The target is a bacterial phosphohydrolase.

Target sequence: MVAFSAALLLYRETDTGIEVLLGHPGGPFWARKDDGAWSIPKGEYQPDESAWDAARREFEEETGHRPPDGTPIDLGELRQPSGKRIHAYAMCGELDPATATSNTFDLEWPRGSGSFTSFPEIDRVEWFTTGEARSKLVTGQRPFIDRLEEGIT

Starting binder sequence: DEAERREHAIVLRALLRKSPEAKRLFERAARAAGRRLEDLTGLELLDIALEYFAADGSAYREFYEIYNGVPTIEEMREELRAQ

Here is the predicted structure of the unmutated complex.
């Protein structure tokens, strides 16, 4: 069965253009990777839940914030190389990155130390211009930025 | 920094030697990128795995569960010390 994820791309208008909110993966392996490491907040859902409901649920789970109310822009689906499909929506809103929270996991780090450290699943969220977002996002999610820009106009 | 990324690649390679489950997971990630696992450097593998995990949150969680559950962690400690 093909796995499905739903994503919510929060955006805002600024004096210099559109910015989008992205999340960075937690844990030590990718802590220092910046370009090509960020993702739109997202998560898996089952056929008995709508993609939009899943996108809102996962956004709150990954950021600690309810998404804005209203009618989203439907950005459609993108098929990833793994065969997984991501259905993304966009909503206009605000969020202070310093207030974002996510679930945590425990990991023995350094390896072999006997010491376990708690890491957030998403270690930070940040606002990026759409130009910046194209280099920050993992490759498979980058076309959603173009779709956002088309949907706003 | 670069030294830290190299250390992470060493830890990953040690994990792949000891865990058939980790090897299978990372073979899937390599295949999704059109590559063979044996042709990748450790740094390439880290980047390819990140792309794969970003598309599949369950695979990301699976990796960390495998990491914590490796039965012969002591050998991995000795290899890190030898570096």
């Amino acid at each position: 069965m093909v796995a499905f994820s739903a994503a919510l791309l929060l955006y805002r208008e600024t004096d210099t253009g559109i910015e989008v909110l992205l999340g960075h993966p937690g844990g030590p392996f990718w802590a220092r990777k910046d370009d090509g490491a960020w993702s739109i907040p997202k998560g898996e859902y089952q056929p008995d839940e709508s993609a939009w409901d899943a996108a809102r649920r996962e956004f709150e789970e990954e950021t600690g914030h309810r998404p804005p109310d209203g009618t989203p822009i439907d950005l459609g689906e993108l098929r990833q190389p793994s065969g997984k499909r991501i259905h993304a929506y966009a909503m206009c809103g605000e969020l202070d990155p310093a207030t974002a929270t996510s679930n945590t996991f425990d990991l023995e780090w350094p390896r072999g130390s006997g010491s376990f450290t708690s890491f957030p699943e998403i270690d930070r969220v940040e606002w990026f211009t759409t130009g910046e977002a194209r280099s920050k996002l993992v490759t498979g999610q980058r076309p959603f930025i173009d779709r956002l820009e088309e949907g706003i106009t | 920094d670069e030294a830290e990324r190299r250390e992470h690649a060493i830890v990953l390679r040690a994990l792949l030697r000891k865990s058939p489950e980790a090897k299978r997971l990372f073979e899937r990630a390599a295949r999704a990128a059109g590559r063979r696992l044996e042709d990748l450097t450790g740094l390439e593998l880290l980047d390819i795995a990140l792309e794969y995990f970003a598309a599949d949150g369950s695979a990301y969680r699976e990796f960390y569960e495998i990491y914590n559950g490796v039965p012969t962690i002591e050998e991995m400690r000795e290899e890190l010390r030898a570096q």

All structures here are computer models, and every effect on binding is predicted from them rather than measured.

## Position 50

Would the binder edit L50->D make binding weaker or stronger than in the starting design? Much weaker, the prediction says.

L50, on the binder's third helix, nestles against the target's P25, W30, K33 and A37. With aspartate, no reliable bound arrangement emerges, probably because a short, charged side chain is costly to bury against this largely nonpolar patch.

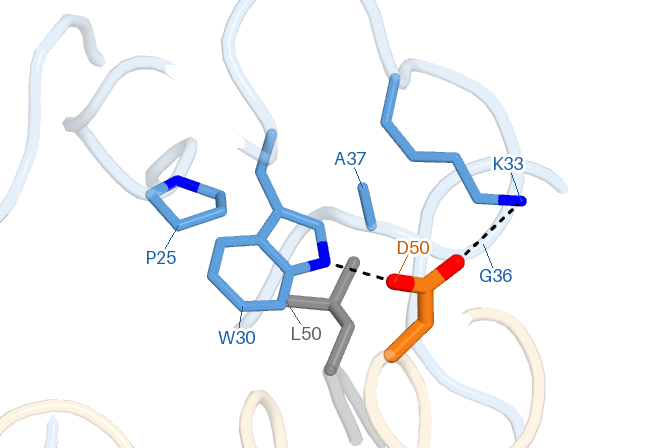
L50->D beside target P25, W30, K33 and A37, with the old side chain gray, the new one orange and target residues blue. Dashes in these pictures mark polar contacts in a single prediction; the text follows the consensus of the predictions, so the two can differ.

## Positions 47, 61 and 63

Is a candidate combining D47->G, R61->K and F63->I better, worse or tied? Predicted to be far worse.

Binder D47 forms a salt bridge with target K33, binder F63 rests on target F29 and W30, and binder R61 has no lasting partner. The candidate cannot be placed with confidence. Losing the charge pair or the aromatic packing could explain this, but the edits cannot be judged separately.

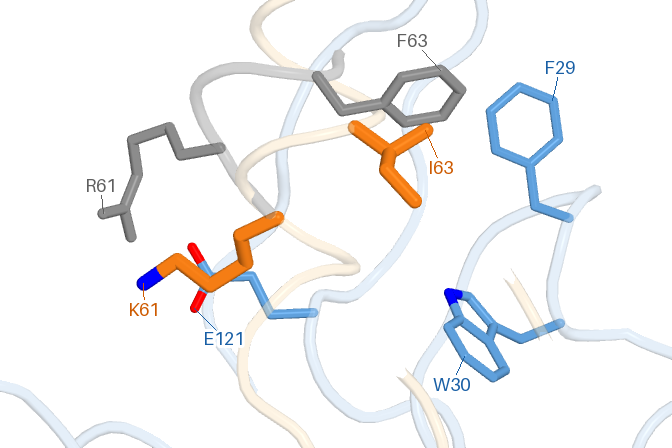
F63->I and R61->K with target F29, W30 and E121.

## Tyrosine at 53

Is F53->Y predicted to strengthen or weaken binding? To weaken it greatly.

F53, on binder helix 3, lies against target W30. Tyrosine adds only a hydroxyl, yet no convincing complex results. Perhaps this spot has no room for that polar group, or no partner for it.

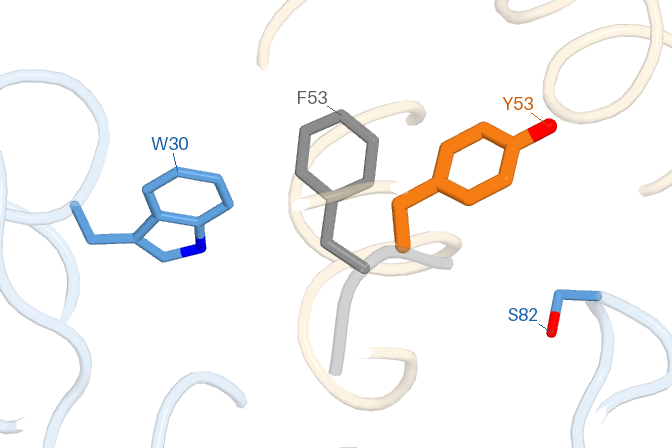
F53->Y with target W30 and S82.

## Position 67

Would Y67->D bind more weakly or more strongly than the current lead, still the starting design? Far more weakly, as modelled.

From binder helix 4, Y67 touches target F29, L107, E108, W109 and R111, and makes hydrogen bonds with E108 and R111. The aspartate candidate has no dependable placement. It likely misses the broad ring, and its charge may repel target E108.

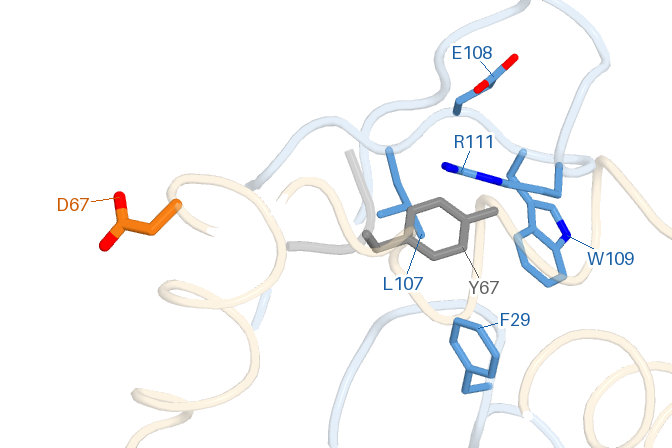
Y67->D, overlaid on the earlier design's pose, with target F29, L107, E108, W109 and R111.

## Arginine at 53

How would you call F53->R: better, worse or a tie? Far worse, by prediction.

The phenyl ring that meets target W30 gives way to a long, charged side chain, and the binder's position becomes uncertain. Together with the tyrosine result, this suggests a site that prefers purely nonpolar side chains.

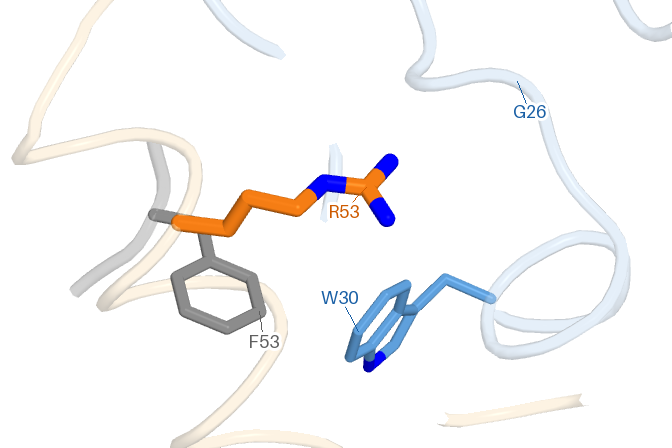
F53->R, overlaid on the earlier design's pose, with target G26 and W30.

## Position 46

Should we expect L46->V to strengthen or weaken binding? It is predicted to weaken it, so the starting design stays.

L46, on binder helix 3, leans on target F29 and W30 and has a backbone hydrogen bond with W30. Valine keeps no consistent contact, presumably because it is too short. New contacts elsewhere, such as binder L12 against target F29, apparently do not compensate.

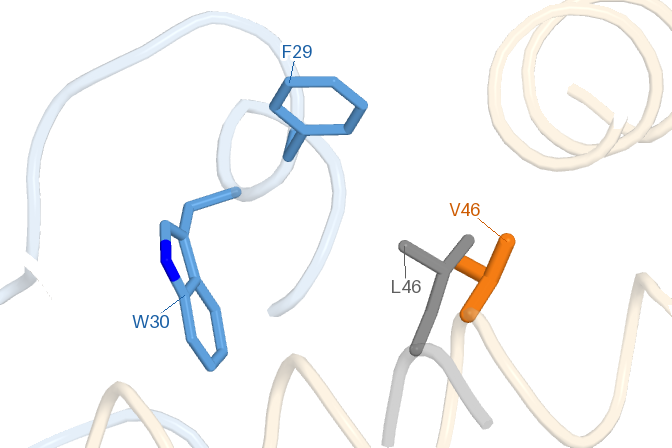
L46->V with target F29 and W30.

## Position 64

Would Y64->R bind more weakly or more strongly than the current lead? More strongly, the prediction says, and it becomes the current lead.

Y64, on binder helix 4, sits against target F29, F105 and L107. Arginine gives up F29, keeps F105 and L107, and adds a salt bridge to target E121. Its hydrocarbon stem can pack while its tip pairs with an acid, a plausible source of the gain. Binder E7 also pairs with target R111.

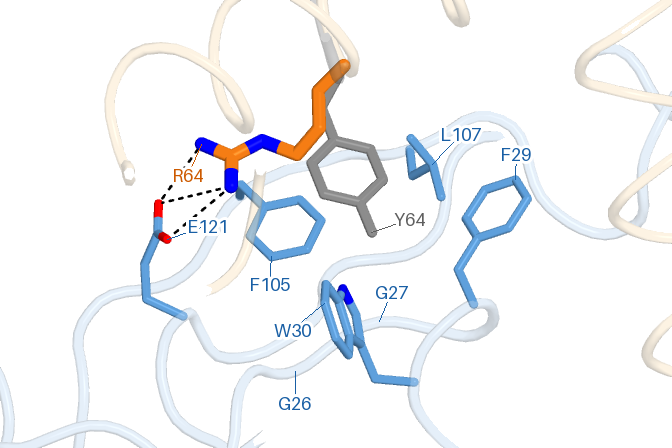
Y64->R with target F29, F105, L107 and E121.

## Position 60

Better, worse or tied for Y60->R? Computed to be better, and the edit is carried forward.

In the current lead, Y60 on helix 4 touches target W30 and F105 and hydrogen-bonds to W30 and the backbone of G26. Arginine instead lies along target P25 and W30 and forms a salt bridge with E121. Binder R60 and R64, a helical turn apart, now share that acid, which seems to repay the lost hydrogen bonds.

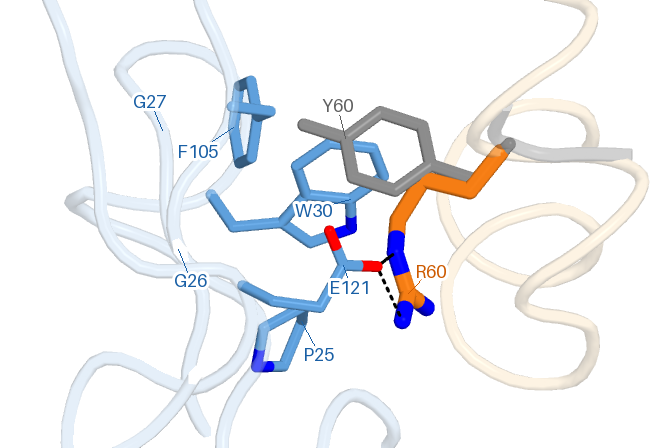
Y60->R with target P25, G26, W30, F105 and E121.

## Position 55

Does A55->L strengthen or weaken predicted binding? It weakens it sharply and is dropped.

A55, at the end of binder helix 3, touches target V138 and makes a backbone hydrogen bond with target K42. Leucine reaches target Q80, V138 and G140 but loses that bond, and binder R60 ends up near the like-charged K42. The extra bulk may disturb how the helix sits, even as it touches more of the target.

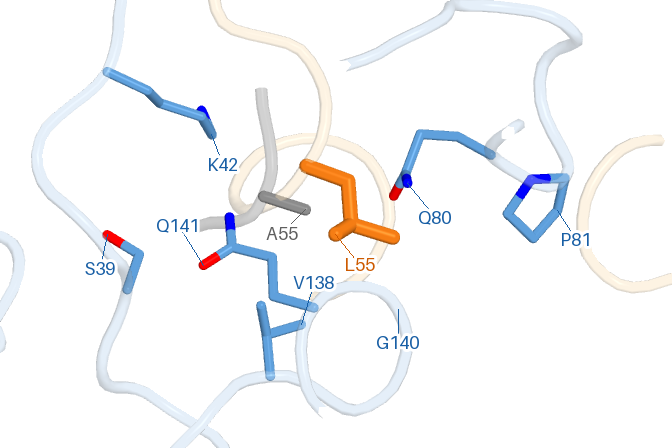
A55->L with target K42, Q80, V138 and G140.

## Position 68

Would N68->S bind more weakly or more strongly than the current lead? Much more weakly, as computed, so asparagine stays.

N68, on binder helix 4, hydrogen-bonds to the target backbone at D106 and E108 and rests against L107 and F116. Serine only grazes target R111. An amide can donate and accept hydrogen bonds at separate points along a strand, a span that serine's hydroxyl probably cannot cover.

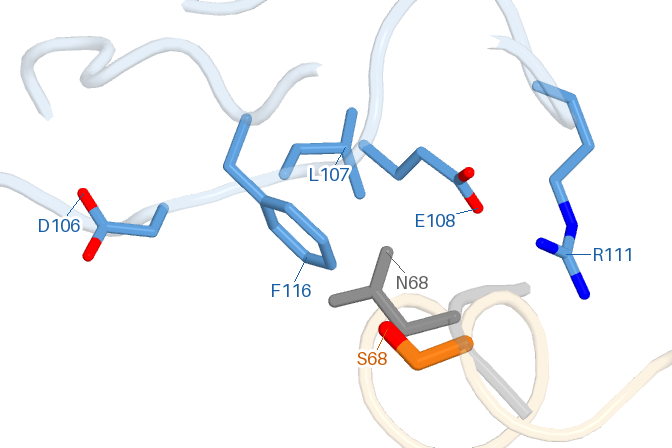
N68->S with target D106, L107, E108, R111 and F116.

## Leucine at 8

Is H8->L better, worse or a tie? Predicted to be worse, and it is set aside.

H8, on binder helix 1, contacts target F29 and hydrogen-bonds to target R111. Leucine keeps only the F29 contact. The cost may come from losing the hydrogen bond, the flat ring or both.

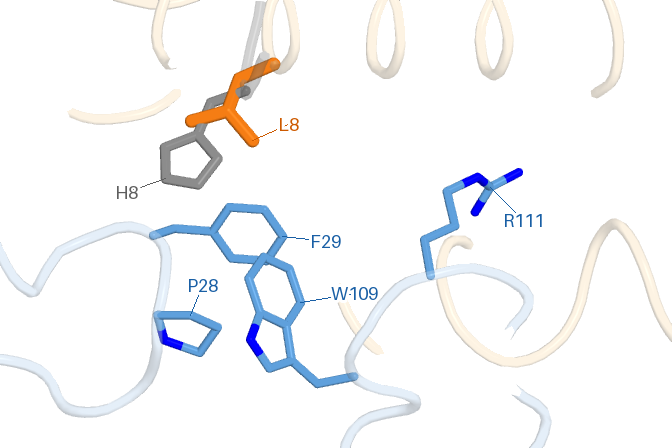
H8->L with target P28, F29, W109 and R111.

## Position 54

Is A54->V expected to strengthen or weaken binding? To weaken it, so alanine remains.

A54, on binder helix 3, touches target A37. Valine instead meets target V138 and makes a backbone hydrogen bond with K42, but the binder shifts, and its E7 and H8 lose their links to target R111. A branched side chain may be too wide for the earlier seating.

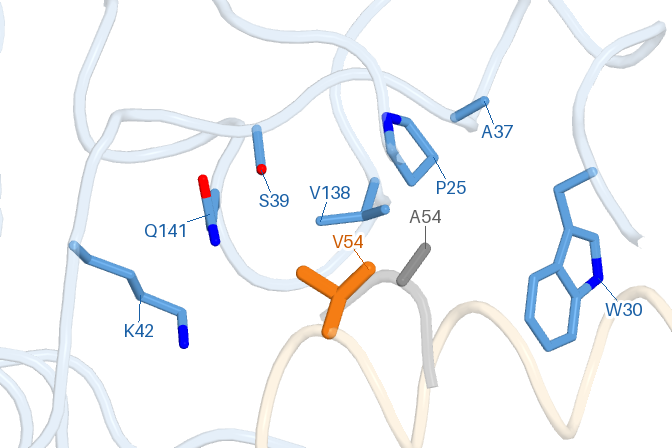
A54->V with target W30, A37, K42 and V138.

## Position 11

Would V11->I make binding weaker or stronger? Stronger, by prediction, and this candidate becomes the current lead.

V11, on binder helix 1, touches target R111; isoleucine reaches W109 as well. Binder Y67 also settles against both, although binder E7 and H8 lose their polar links to R111. The added carbon seems to fill out the packing around the tryptophan.

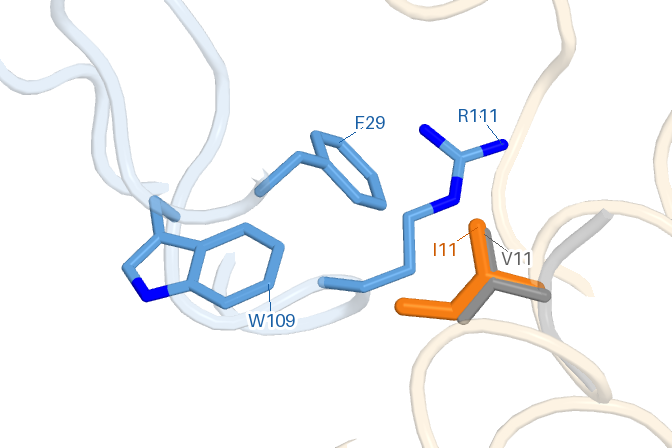
V11->I with target F29, W109 and R111.

## Positions 53, 72 and 77

Taken together, are F53->L, T72->N and R77->M better, worse or tied? Better, as modelled, and all three are kept.

Binder L53 preserves the nonpolar contact with target W30. In a binder loop, N72 loses threonine's contact with target G112. On helix 5, M77 just brushes target R111, where R77 had no regular partner. Elsewhere, binder I11 trades target R111 for F29, binder I73 meets R111, and binder A54 gains a backbone hydrogen bond with target S39. No single edit can take the credit.

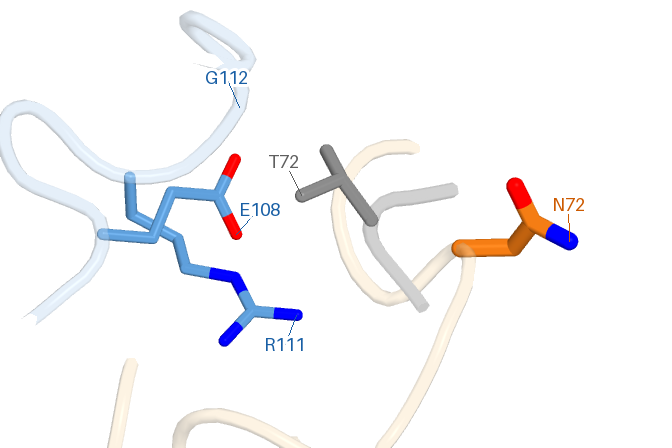
T72->N with target E108, R111 and G112.

## Position 41

Does T41->N strengthen or weaken binding? Neither; predicted binding stays about the same, and the current lead stands.

Neither threonine nor asparagine engages the target from this binder loop, so the swap probably leaves the interface alone.

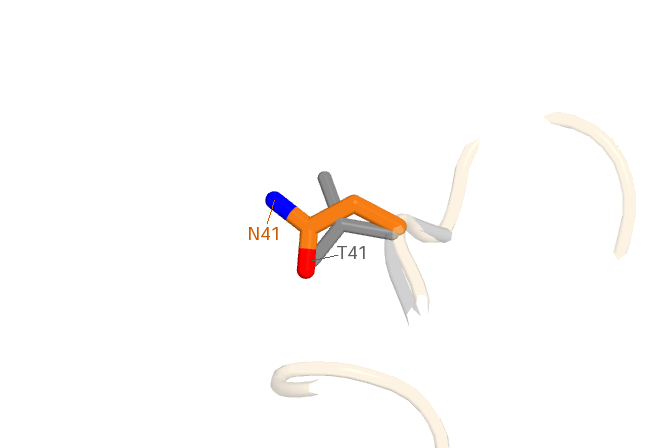
T41->N, with no target residue near enough to draw.

## Phenylalanine at 8

Would H8->F bind more weakly or more strongly than the current lead? The prediction is roughly equal, and histidine stays.

Binder H8 now touches only target F29. Phenylalanine adds target P28 and W109, but binder I11 loses its contacts with F29 and W109. The two helix 1 residues may compete for the same surface, so that gain and loss cancel.

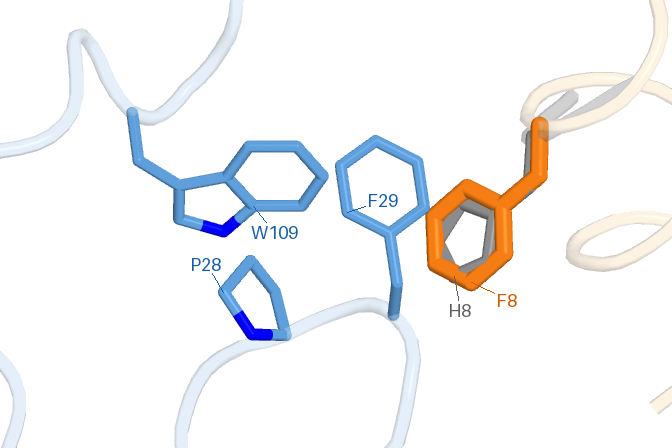
H8->F with target P28, F29 and W109.

## What does this target want?

The best design carries V11->I, F53->L, Y60->R, Y64->R, T72->N and R77->M. It is predicted to bind far better than the start, with a confidently modelled interface.

Final binder sequence: DEAERREHAIILRALLRKSPEAKRLFERAARAAGRRLEDLTGLELLDIALEYLAADGSARREFREIYNGVPNIEEMMEELRAQ

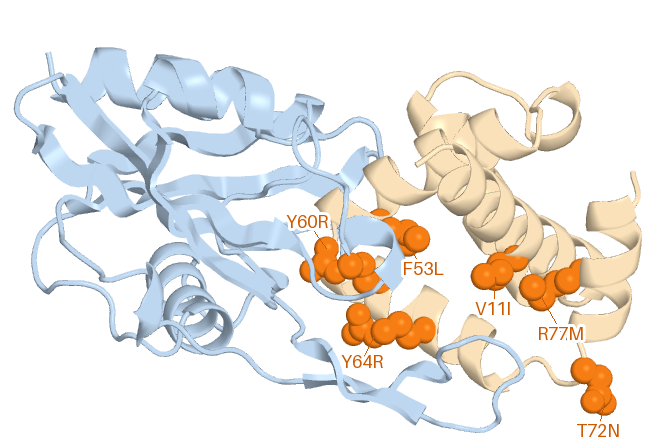
The final complex, with the target pale blue, the binder pale orange and side chains that differ from the start as orange spheres.

The predictions favor nonpolar cover for target F29 and W30, supplied by binder L50, leucine or phenylalanine at 53, and F63, though 63 is never edited alone. On binder helix 4, they favor arginines at 60 and 64 to pair with target E121, tyrosine at 67 for broad packing, and asparagine at 68 to bond with the target backbone. On helix 1, they prefer isoleucine at 11 and apparently a flat ring at 8.

They disfavor aspartate at binder positions 50 and 67, polar or charged groups at 53, and shorter side chains at 46 and 68. At 54 and 55, where the binder's backbone runs close to the target, they favor keeping alanine over adding bulk.